Scientist: A cysteine flanked by two glycines marks the site on our target, an excisionase family DNA binding domain-containing protein from Desulfovibrio. The binder is a nanobody, numbered sequentially rather than by an antibody scheme.

Target: MEDLKNKGRRLNWRQACELLGCGKTRFYALIRKGMLPAYRVTGGKRGLWVYESECQGLVQCITSVAPENEAK

Starting nanobody: QVQLQESGGGLVQPGGSLRLSCAASGSDISSYPMGWYRQAPGKQREPVAISFSNGKAVYAEPVKGRFTISRDNAQNKVYLQMNSLKPEDTAVYYCWLLDTDDFDISWGQGTQVTVSS

Predicted complex (target, then binder):
Amino acid sequence: MEDLKNKGRRLNWRQACELLGCGKTRFYALIRKGMLPAYRVTGGKRGLWVYESECQGLVQCITSVAPENEAK
Amino acid sequence: QVQLQESGGGLVQPGGSLRLSCAASGSDISSYPMGWYRQAPGKQREPVAISFSNGKAVYAEPVKGRFTISRDNAQNKVYLQMNSLKPEDTAVYYCWLLDTDDFDISWGQGTQVTVSS
């Protein structure tokens, strides 16, 4: 169960880009496409963060080749 | 158009060690996540280890404490040090590189690791 108490480190956009190996434009595109969850203070426009574990999970998801059943 | 060349696979006894090497050409690896997957006959491919662009690494639970992923950005290589090998580690090991900016994944051809007594 993925709940808030075990999501791990919070990263700003710069730290996330360093981990993911992408530029700022791609990082925000990932958020806009719904591929990477982003968080901020309710009602605020600043202080956006992402979780390290979710960035790592995105890489794992992208690099997953289709399973053996891909031929269906 | 990154090309990946794997080496270091082979036959080893249980408890032994192997070091896999993945040489990249066509691009500098320093800015890309890289990692290893493995696939045993009749099984789905499974993740083994990931080296993220910021130098952090994660490991699949069955290999934690036994395998170490590392990279040498100057030589444009990634390594997988495999210690305390078990028969269930027998698989073809594939190196991969992710270009996160365009979601392009490069795969090596695989190297066979066989652990048997």
């Amino acid at each position: 169960m993925e709940d808030l108490k075990n999501k791990g480190r919070r990263l700003n956009w710069r730290q996330a880009c360093e981990l993911l190996g992408c530029g700022k434009t791609r990082f925000y595109a990932l958020i806009r496409k719904g591929m990477l969850p982003a968080y901020r203070v309710t009602g605020g426009k600043r202080g956006l963060w992402v979780y390290e574990s979710e960035c790592q999970g995105l890489v794992q998801c992208i690099t997953s080749v289709a399973p053996e059943n891909e031929a269906k | 158009q990154v090309q990946l060349q794997e080496s270091g696979g082979g036959l080893v006894q249980p408890g032994g060690s192997l070091r896999l090497s993945c040489a990249a050409s066509g691009s500098d690896i320093s800015s890309y996540p890289m990692g290893w997957y493995r696939q045993a006959p009749g099984k789905q491919r499974e993740p083994v280890a990931i080296s993220f662009s910021n130098g952090k690494a994660v490991y699949a639970e069955p290999v934690k404490g036994r395998f170490t992923i590392s990279r040498d950005n100057a030589q444009n290589k990634v390594y997988l040090q495999m210690n305390s090998l078990k028969p269930e580690d027998t698989a073809v090991y594939y190196c991969w590189l992710l270009d996160t900016d365009d979601f392009d994944i490069s795969w090596g051809q695989g190297t066979q690791v066989t652990v048997s007594s």

Colleague: The structures and binding effects are all computed, and would need experiments to confirm them. Each mutant is compared with the parent sequence, the best design up to that point.

Scientist: Give me a call on F52Y+F103Y: keep, cut, or indifferent?

Colleague: Cut; predicted binding worsens. The binder's Phe52, in CDR2, rests against target Leu19, Gln56 and Val59, and its Phe103, in CDR3, against target Leu30, Met35 and Ile62. Added hydroxyls may suit these largely greasy patches poorly, but the mutant has no reliable pose, and neither swap can be blamed alone.

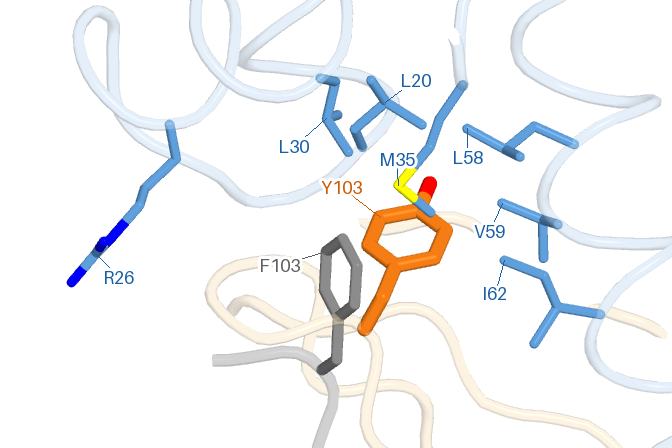
F103Y, with the old side chain gray, the new one orange and target residues, including Leu30, Met35 and Ile62, blue. Throughout, dashed lines are the polar contacts of just the one model drawn; the description keeps to bonds found in a majority of the models.

Scientist: Is W96Y+T100Y likely to strengthen binding?

Colleague: No, it is predicted to weaken it. In CDR3, Trp96 lies against target Val59 and Thr63, while Thr100 touches target Leu20 and Cys22 and hydrogen-bonds to the Leu20 backbone. Tyrosine might cover too little at the first position or crowd the second, though the mutant's placement is uncertain.

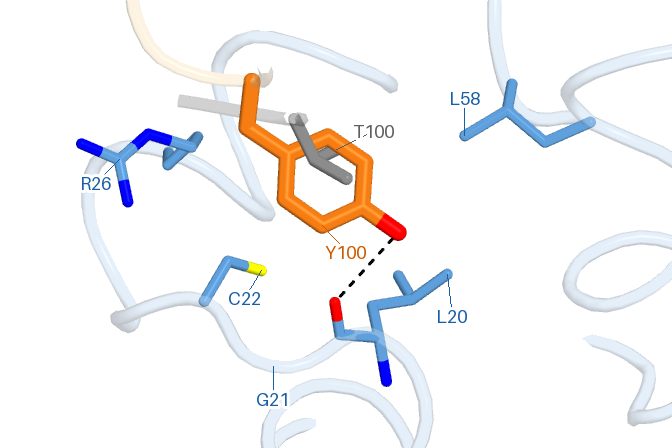
T100Y beside target Leu20, Gly21, Cys22 and Arg26.

Scientist: Is complex formation favoured or disfavoured by I50K+L98Y?

Colleague: Strongly disfavoured, by prediction. Ile50 in CDR2 meets target Gln60, and Leu98 in CDR3 nestles among target Val59, Ile62 and Thr63. No trustworthy pose emerges, so I can only infer that a charge, a bulky ring or both disrupt the packing along this helix.

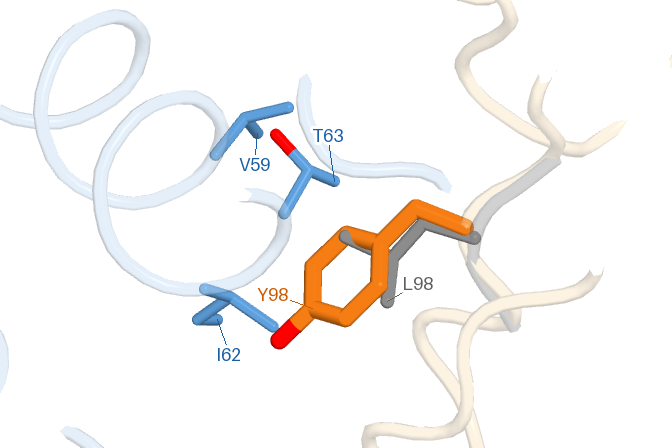
L98Y laid onto the earlier design's pose, with target Val59, Ile62 and Thr63.

Scientist: For binding, is K56T an upgrade or a downgrade?

Colleague: A predicted upgrade, and it becomes the parent sequence. Lys56 in CDR2 forms a salt bridge with target Glu52 but also lies near the positive target Arg9. Threonine hydrogen-bonds to target Gln56 instead, and that bond plus the relief from repulsion may outweigh the lost bridge. Elsewhere, binder Arg45 and Val58 gain contact with target Pro67 and Gln56 respectively, while binder Asn54 loses a backbone hydrogen bond to target Glu18.

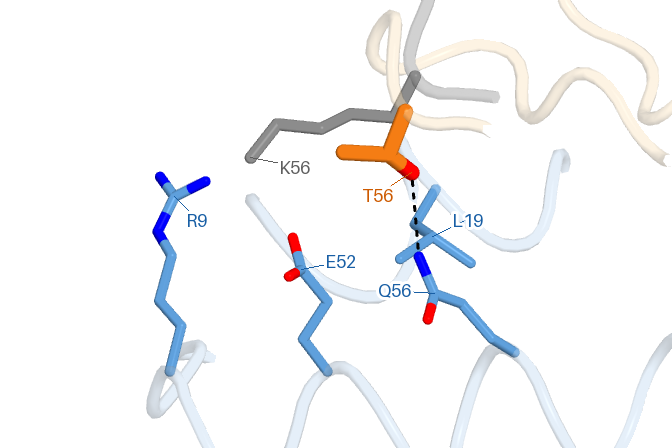
K56T with target Arg9, Leu19, Glu52 and Gln56.

Scientist: What's the effect of N54G on binding?

Colleague: Negative, and the predicted loss is large. Asn54 in CDR2 leans on target Glu18 and Leu19. Glycine removes that side chain and may loosen the loop, although the mutant cannot be placed well enough to tell.

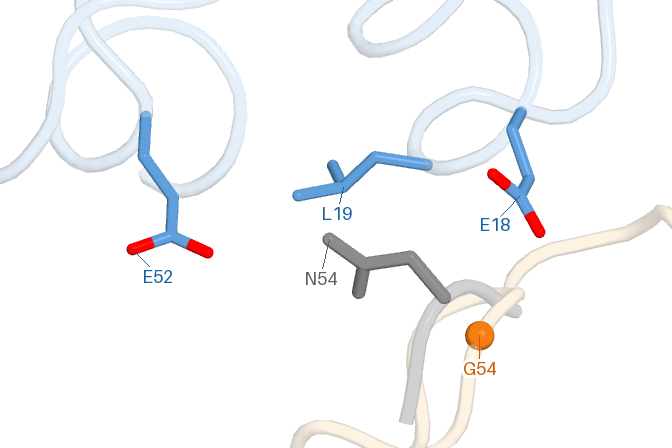
N54G near target Glu18, Leu19 and Glu52.

Scientist: How would T56S change the interaction with the target?

Colleague: It isn't expected to change it. Serine makes the same hydrogen bond to target Gln56, suggesting that threonine's methyl group adds little. The binder keeps Thr56.

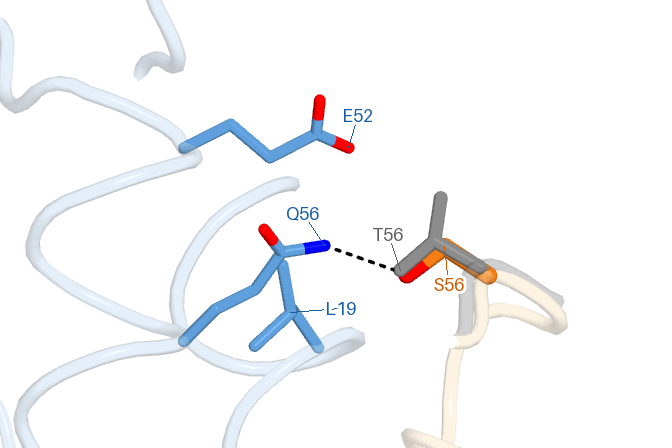
T56S with target Leu19, Glu52 and Gln56.

Scientist: Your call on S31N: keep, cut, or indifferent?

Colleague: Indifferent; predicted binding is flat. Either residue at this CDR1 position only grazes target Gly21, so there is probably little to gain or lose. Ser31 stays.

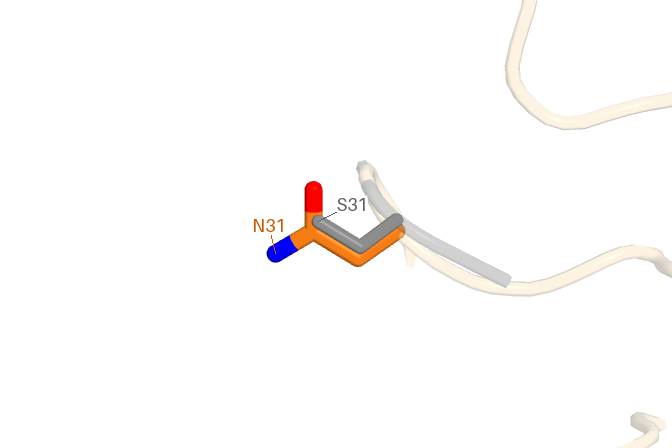
S31N, with no target residue close enough to be drawn.

Scientist: Is S53R likely to strengthen binding?

Colleague: No, the prediction is weaker binding. Ser53 in CDR2 hydrogen-bonds to the backbone of target Glu18. Arginine trades that for packing against target Glu18 and Leu19 and a backbone-to-backbone bond with Leu19. Those contacts don't explain the loss by themselves; perhaps a long, charged side chain is costly to fit here.

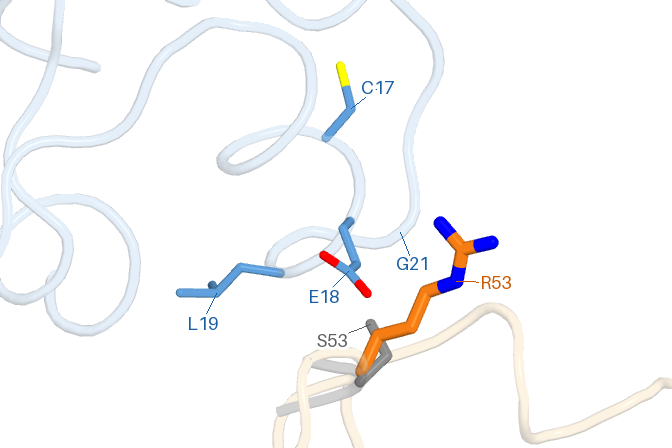
S53R beside target Cys17, Glu18, Leu19 and Gly21.

Scientist: Does L98I+D101W favour or disfavour the complex?

Colleague: It heavily disfavours the modelled complex, leaving no dependable pose. Asp101 in CDR3 touches target Cys22, hydrogen-bonds to the target Gly23 backbone, and bonds through its own backbone to target Arg26. Tryptophan may upset that polar fit, or isoleucine's different branching may spoil Leu98's fit against target Val59, Ile62 and Thr63. The effects can't be separated.

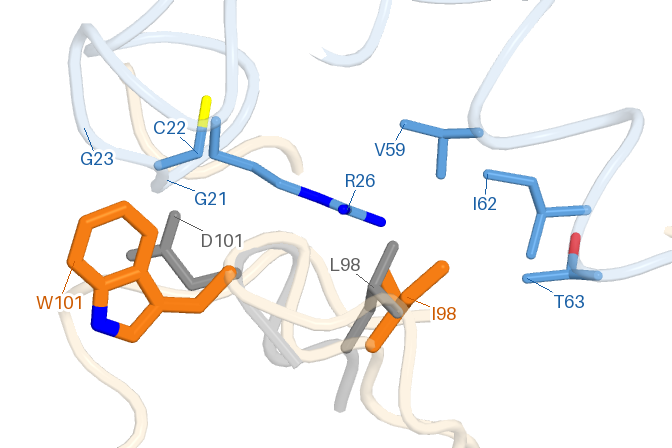
L98I+D101W with target residues including Cys22, Gly23, Arg26, Val59, Ile62 and Thr63.

Scientist: Is the P33E mutant an upgrade or a downgrade?

Colleague: A steep downgrade in predicted binding. Pro33 in CDR1 sits against target Leu20 and Val59. The mutant's arrangement is unresolved, but burying a carboxylate between hydrophobic side chains would plausibly be expensive.

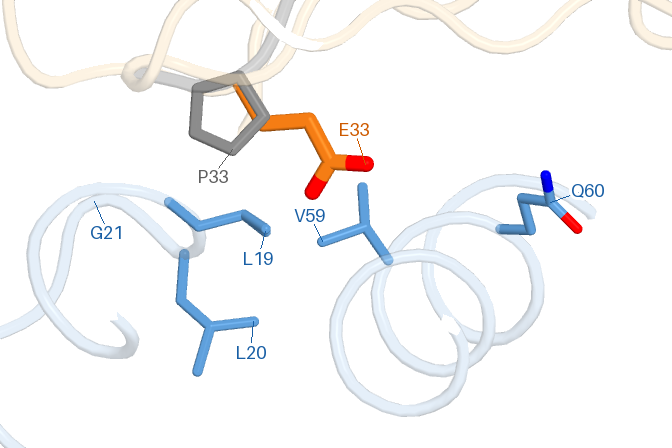
P33E laid onto the earlier design's pose, near target Leu19, Leu20 and Val59.

Scientist: What does F103L do to binding?

Colleague: Positive, as computed, so it joins the parent sequence. Binder Phe103 contacts target Arg26, Leu30, Met35 and Ile62, whereas leucine retains only Arg26. However, binder Trp96 gains packing against target Val59, and the backbone of binder Thr100 gains a hydrogen bond to Arg26. The smaller side chain may let the rest of CDR3 settle better.

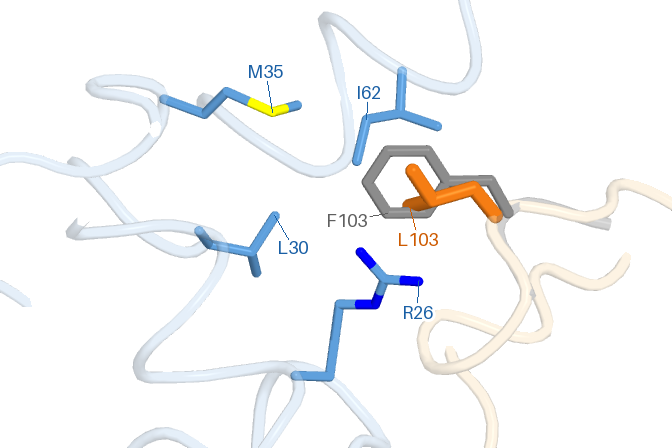
F103L with target Arg26, Leu30, Met35 and Ile62.

Scientist: How would F52M change the interaction?

Colleague: Hardly at all, by prediction, so Phe52 stays. Methionine reaches the same target Leu19, Gln56 and Val59, which suggests that hydrophobic bulk serves without a ring. Binder Asn54 loses contact with target Glu18, and binder Thr56 its bond to Gln56, at no evident net cost.

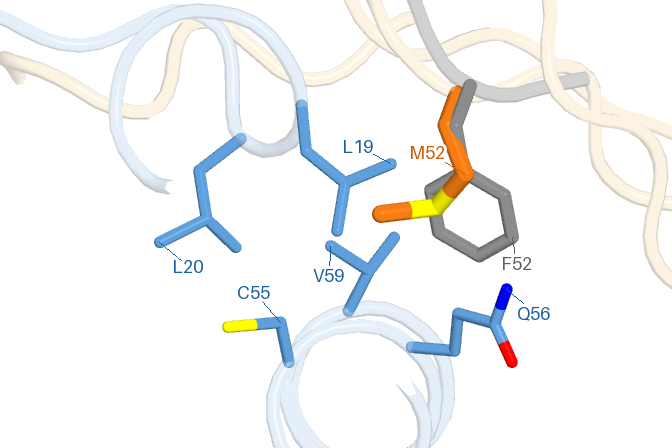
F52M among target Leu19, Leu20, Cys55, Gln56 and Val59.

Scientist: Keep, cut, or indifferent on P33I?

Colleague: Indifferent; computed binding is about level, and Pro33 remains. Isoleucine also meets target Leu20 and Val59, though binder Thr56 loses its bond to target Gln56, and binder Trp96 and Leu98 lose target Val59 and Thr63 respectively. Set beside the glutamate result, this suggests that being nonpolar matters more than proline's ring.

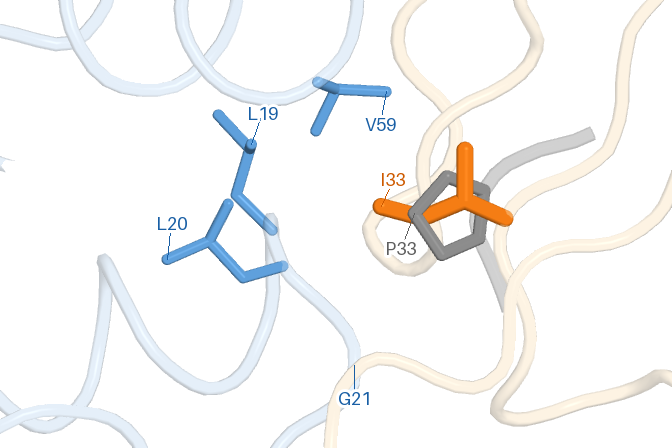
P33I near target Leu19, Leu20, Gly21 and Val59.

Scientist: Is S53G+D104A likely to strengthen binding?

Colleague: Yes, that is the prediction, and both swaps enter the parent sequence. By now binder Ser53 only brushes target Glu18, Leu19 and Gly21, whereas glycine forms a backbone-to-backbone hydrogen bond with Leu19. Binder Asn54 gains a bond to target Glu52, and binder Val58 loses contact with target Gln56. Neither Asp104 nor Ala104 in CDR3 has a lasting target contact. Glycine may let CDR2 fit more closely, but an indirect contribution from D104A remains possible.

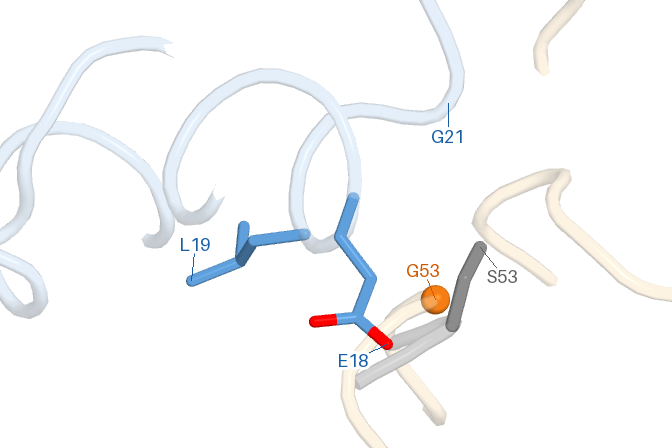
S53G beside target Glu18, Leu19 and Gly21.

Scientist: Is complex formation favoured or disfavoured by G53N?

Colleague: Disfavoured, as modelled. Asparagine touches target Glu18 and hydrogen-bonds to its backbone, but the bond with target Leu19 disappears. New contacts from binder Ile50 to target Val59 and binder Val58 to target Gln56 don't compensate. Together with arginine, this hints that the position prefers a very small residue.

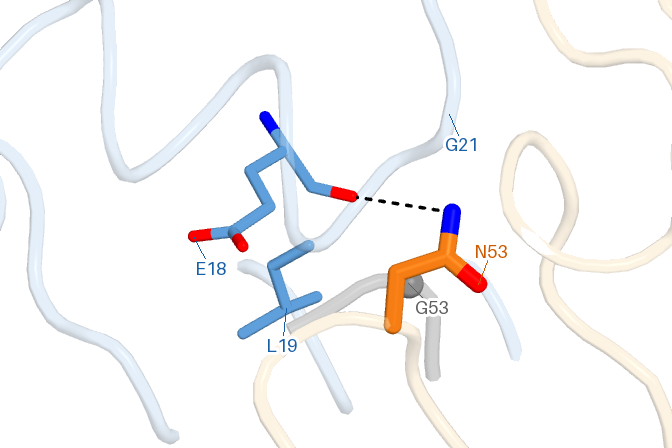
G53N beside target Glu18, Leu19 and Gly21.

Scientist: Is W96S an upgrade or a downgrade for binding?

Colleague: A major predicted downgrade, with no convincing bound arrangement. Binder Trp96 rests on target Thr63. That contact seems too modest to explain so large a loss, so the ring may also support neighbouring binder residues in a way serine cannot.

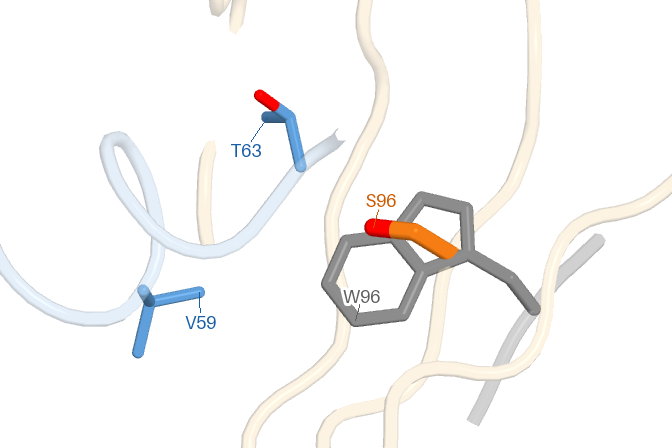
W96S with target Val59 and Thr63.

Scientist: What's the effect of N54D?

Colleague: Neutral, by prediction, so the binder keeps Asn54. Aspartate preserves the packing against target Glu18 and Leu19, and adds a backbone bond with Glu18 and a salt bridge to target Arg9. But the hydrogen bond to target Glu52 gives way to neighbouring negative charges, and binder Thr56 loses its bond to target Gln56. Gains and losses appear to cancel.

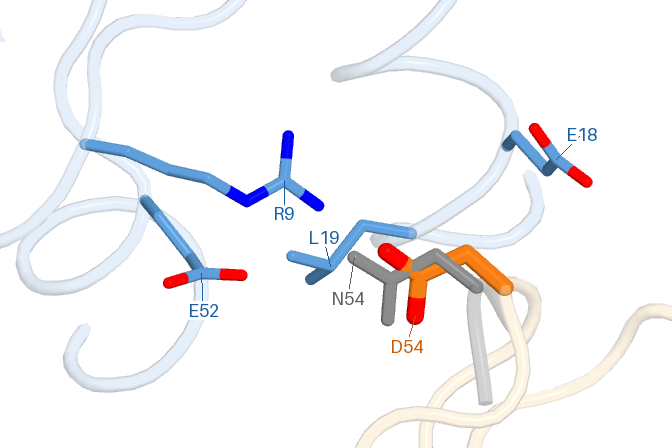
N54D with target Arg9, Glu18, Leu19 and Glu52.

Scientist: How would D101A change the interaction?

Colleague: It is expected to weaken it. Alanine keeps the backbone bond to target Arg26 but loses the contact with target Cys22 and the bond to target Gly23. Binder Thr100 gains a bond to the target Gly21 backbone yet stops packing against Leu20 and Cys22, and binder Leu103 comes away from Arg26. The aspartate side chain seems to anchor this stretch of CDR3.

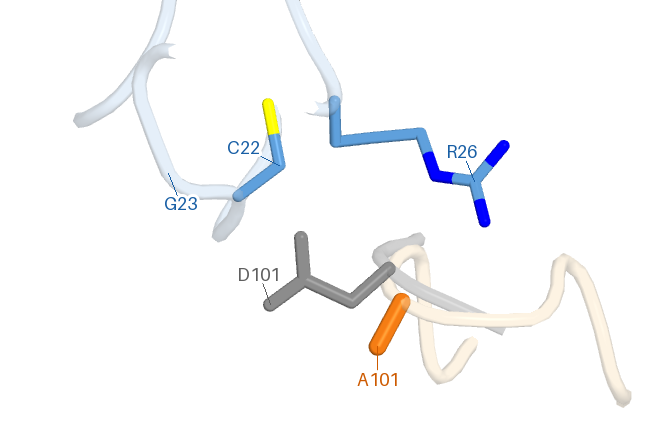
D101A near target Cys22, Gly23 and Arg26.

Scientist: Give me a call on V58I: keep, cut, or indifferent?

Colleague: Indifferent; predicted binding is much the same, and Val58 stays. This CDR2 position shifts its contact from target Gln60 to Gln56, one helical turn away, in what looks like an even trade.

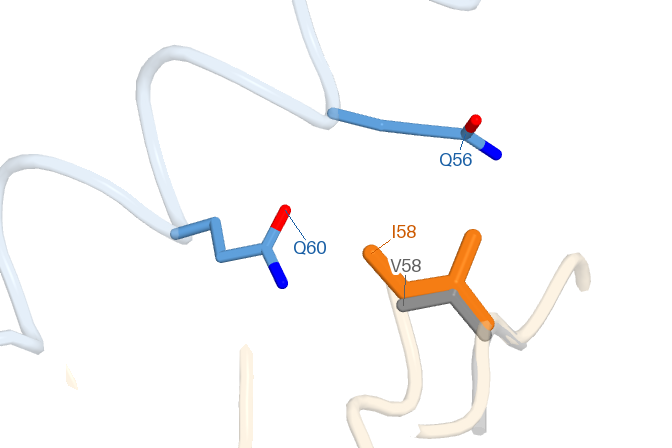
V58I with target Gln56 and Gln60.

Scientist: Which design comes out best overall?

Colleague: The one carrying S53G+K56T+F103L+D104A. Its predicted binding is far better than the starting nanobody's, with moderate confidence in the modelled interface.

Its sequence: QVQLQESGGGLVQPGGSLRLSCAASGSDISSYPMGWYRQAPGKQREPVAISFGNGTAVYAEPVKGRFTISRDNAQNKVYLQMNSLKPEDTAVYYCWLLDTDDLAISWGQGTQVTVSS

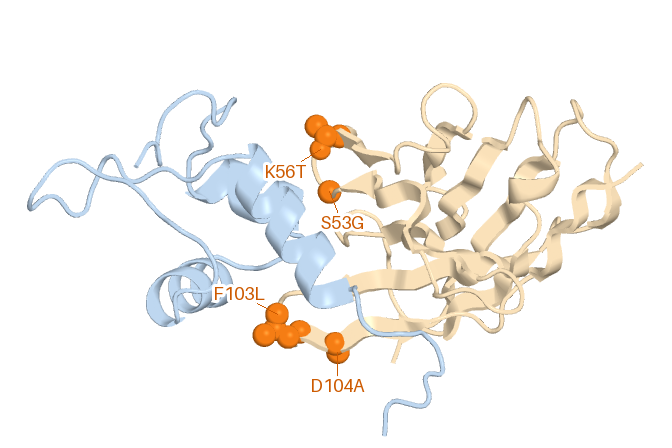
The whole final complex, with the target pale blue, the binder pale orange and side chains that differ from the start as orange spheres.

Scientist: So what does this target want from a binder?

Colleague: The predictions favour nonpolar cover over target Leu19, Leu20 and the helix from Gln56 to Thr63, supplied by binder Pro33, Ile50, Phe52, Trp96 and Leu98. Isoleucine is tolerated at 33 and methionine at 52. Around target Cys22 and Arg26, they favour the short hydrogen-bonding side chains of binder Thr100 and Asp101, with leucine rather than phenylalanine at 103. In CDR2 they favour glycine at 53, introduced alongside Ala104, asparagine or aspartate at 54, and a small hydroxyl residue at 56.

On the binder, they argue against glutamate at 33, larger residues at 53, lysine at 56, and cutting back the side chains at 54, 96 or 101. Every mutant adding tyrosine also fares worse, but those swaps come in pairs, so what binder positions 50, 98 and 100 each need is less certain.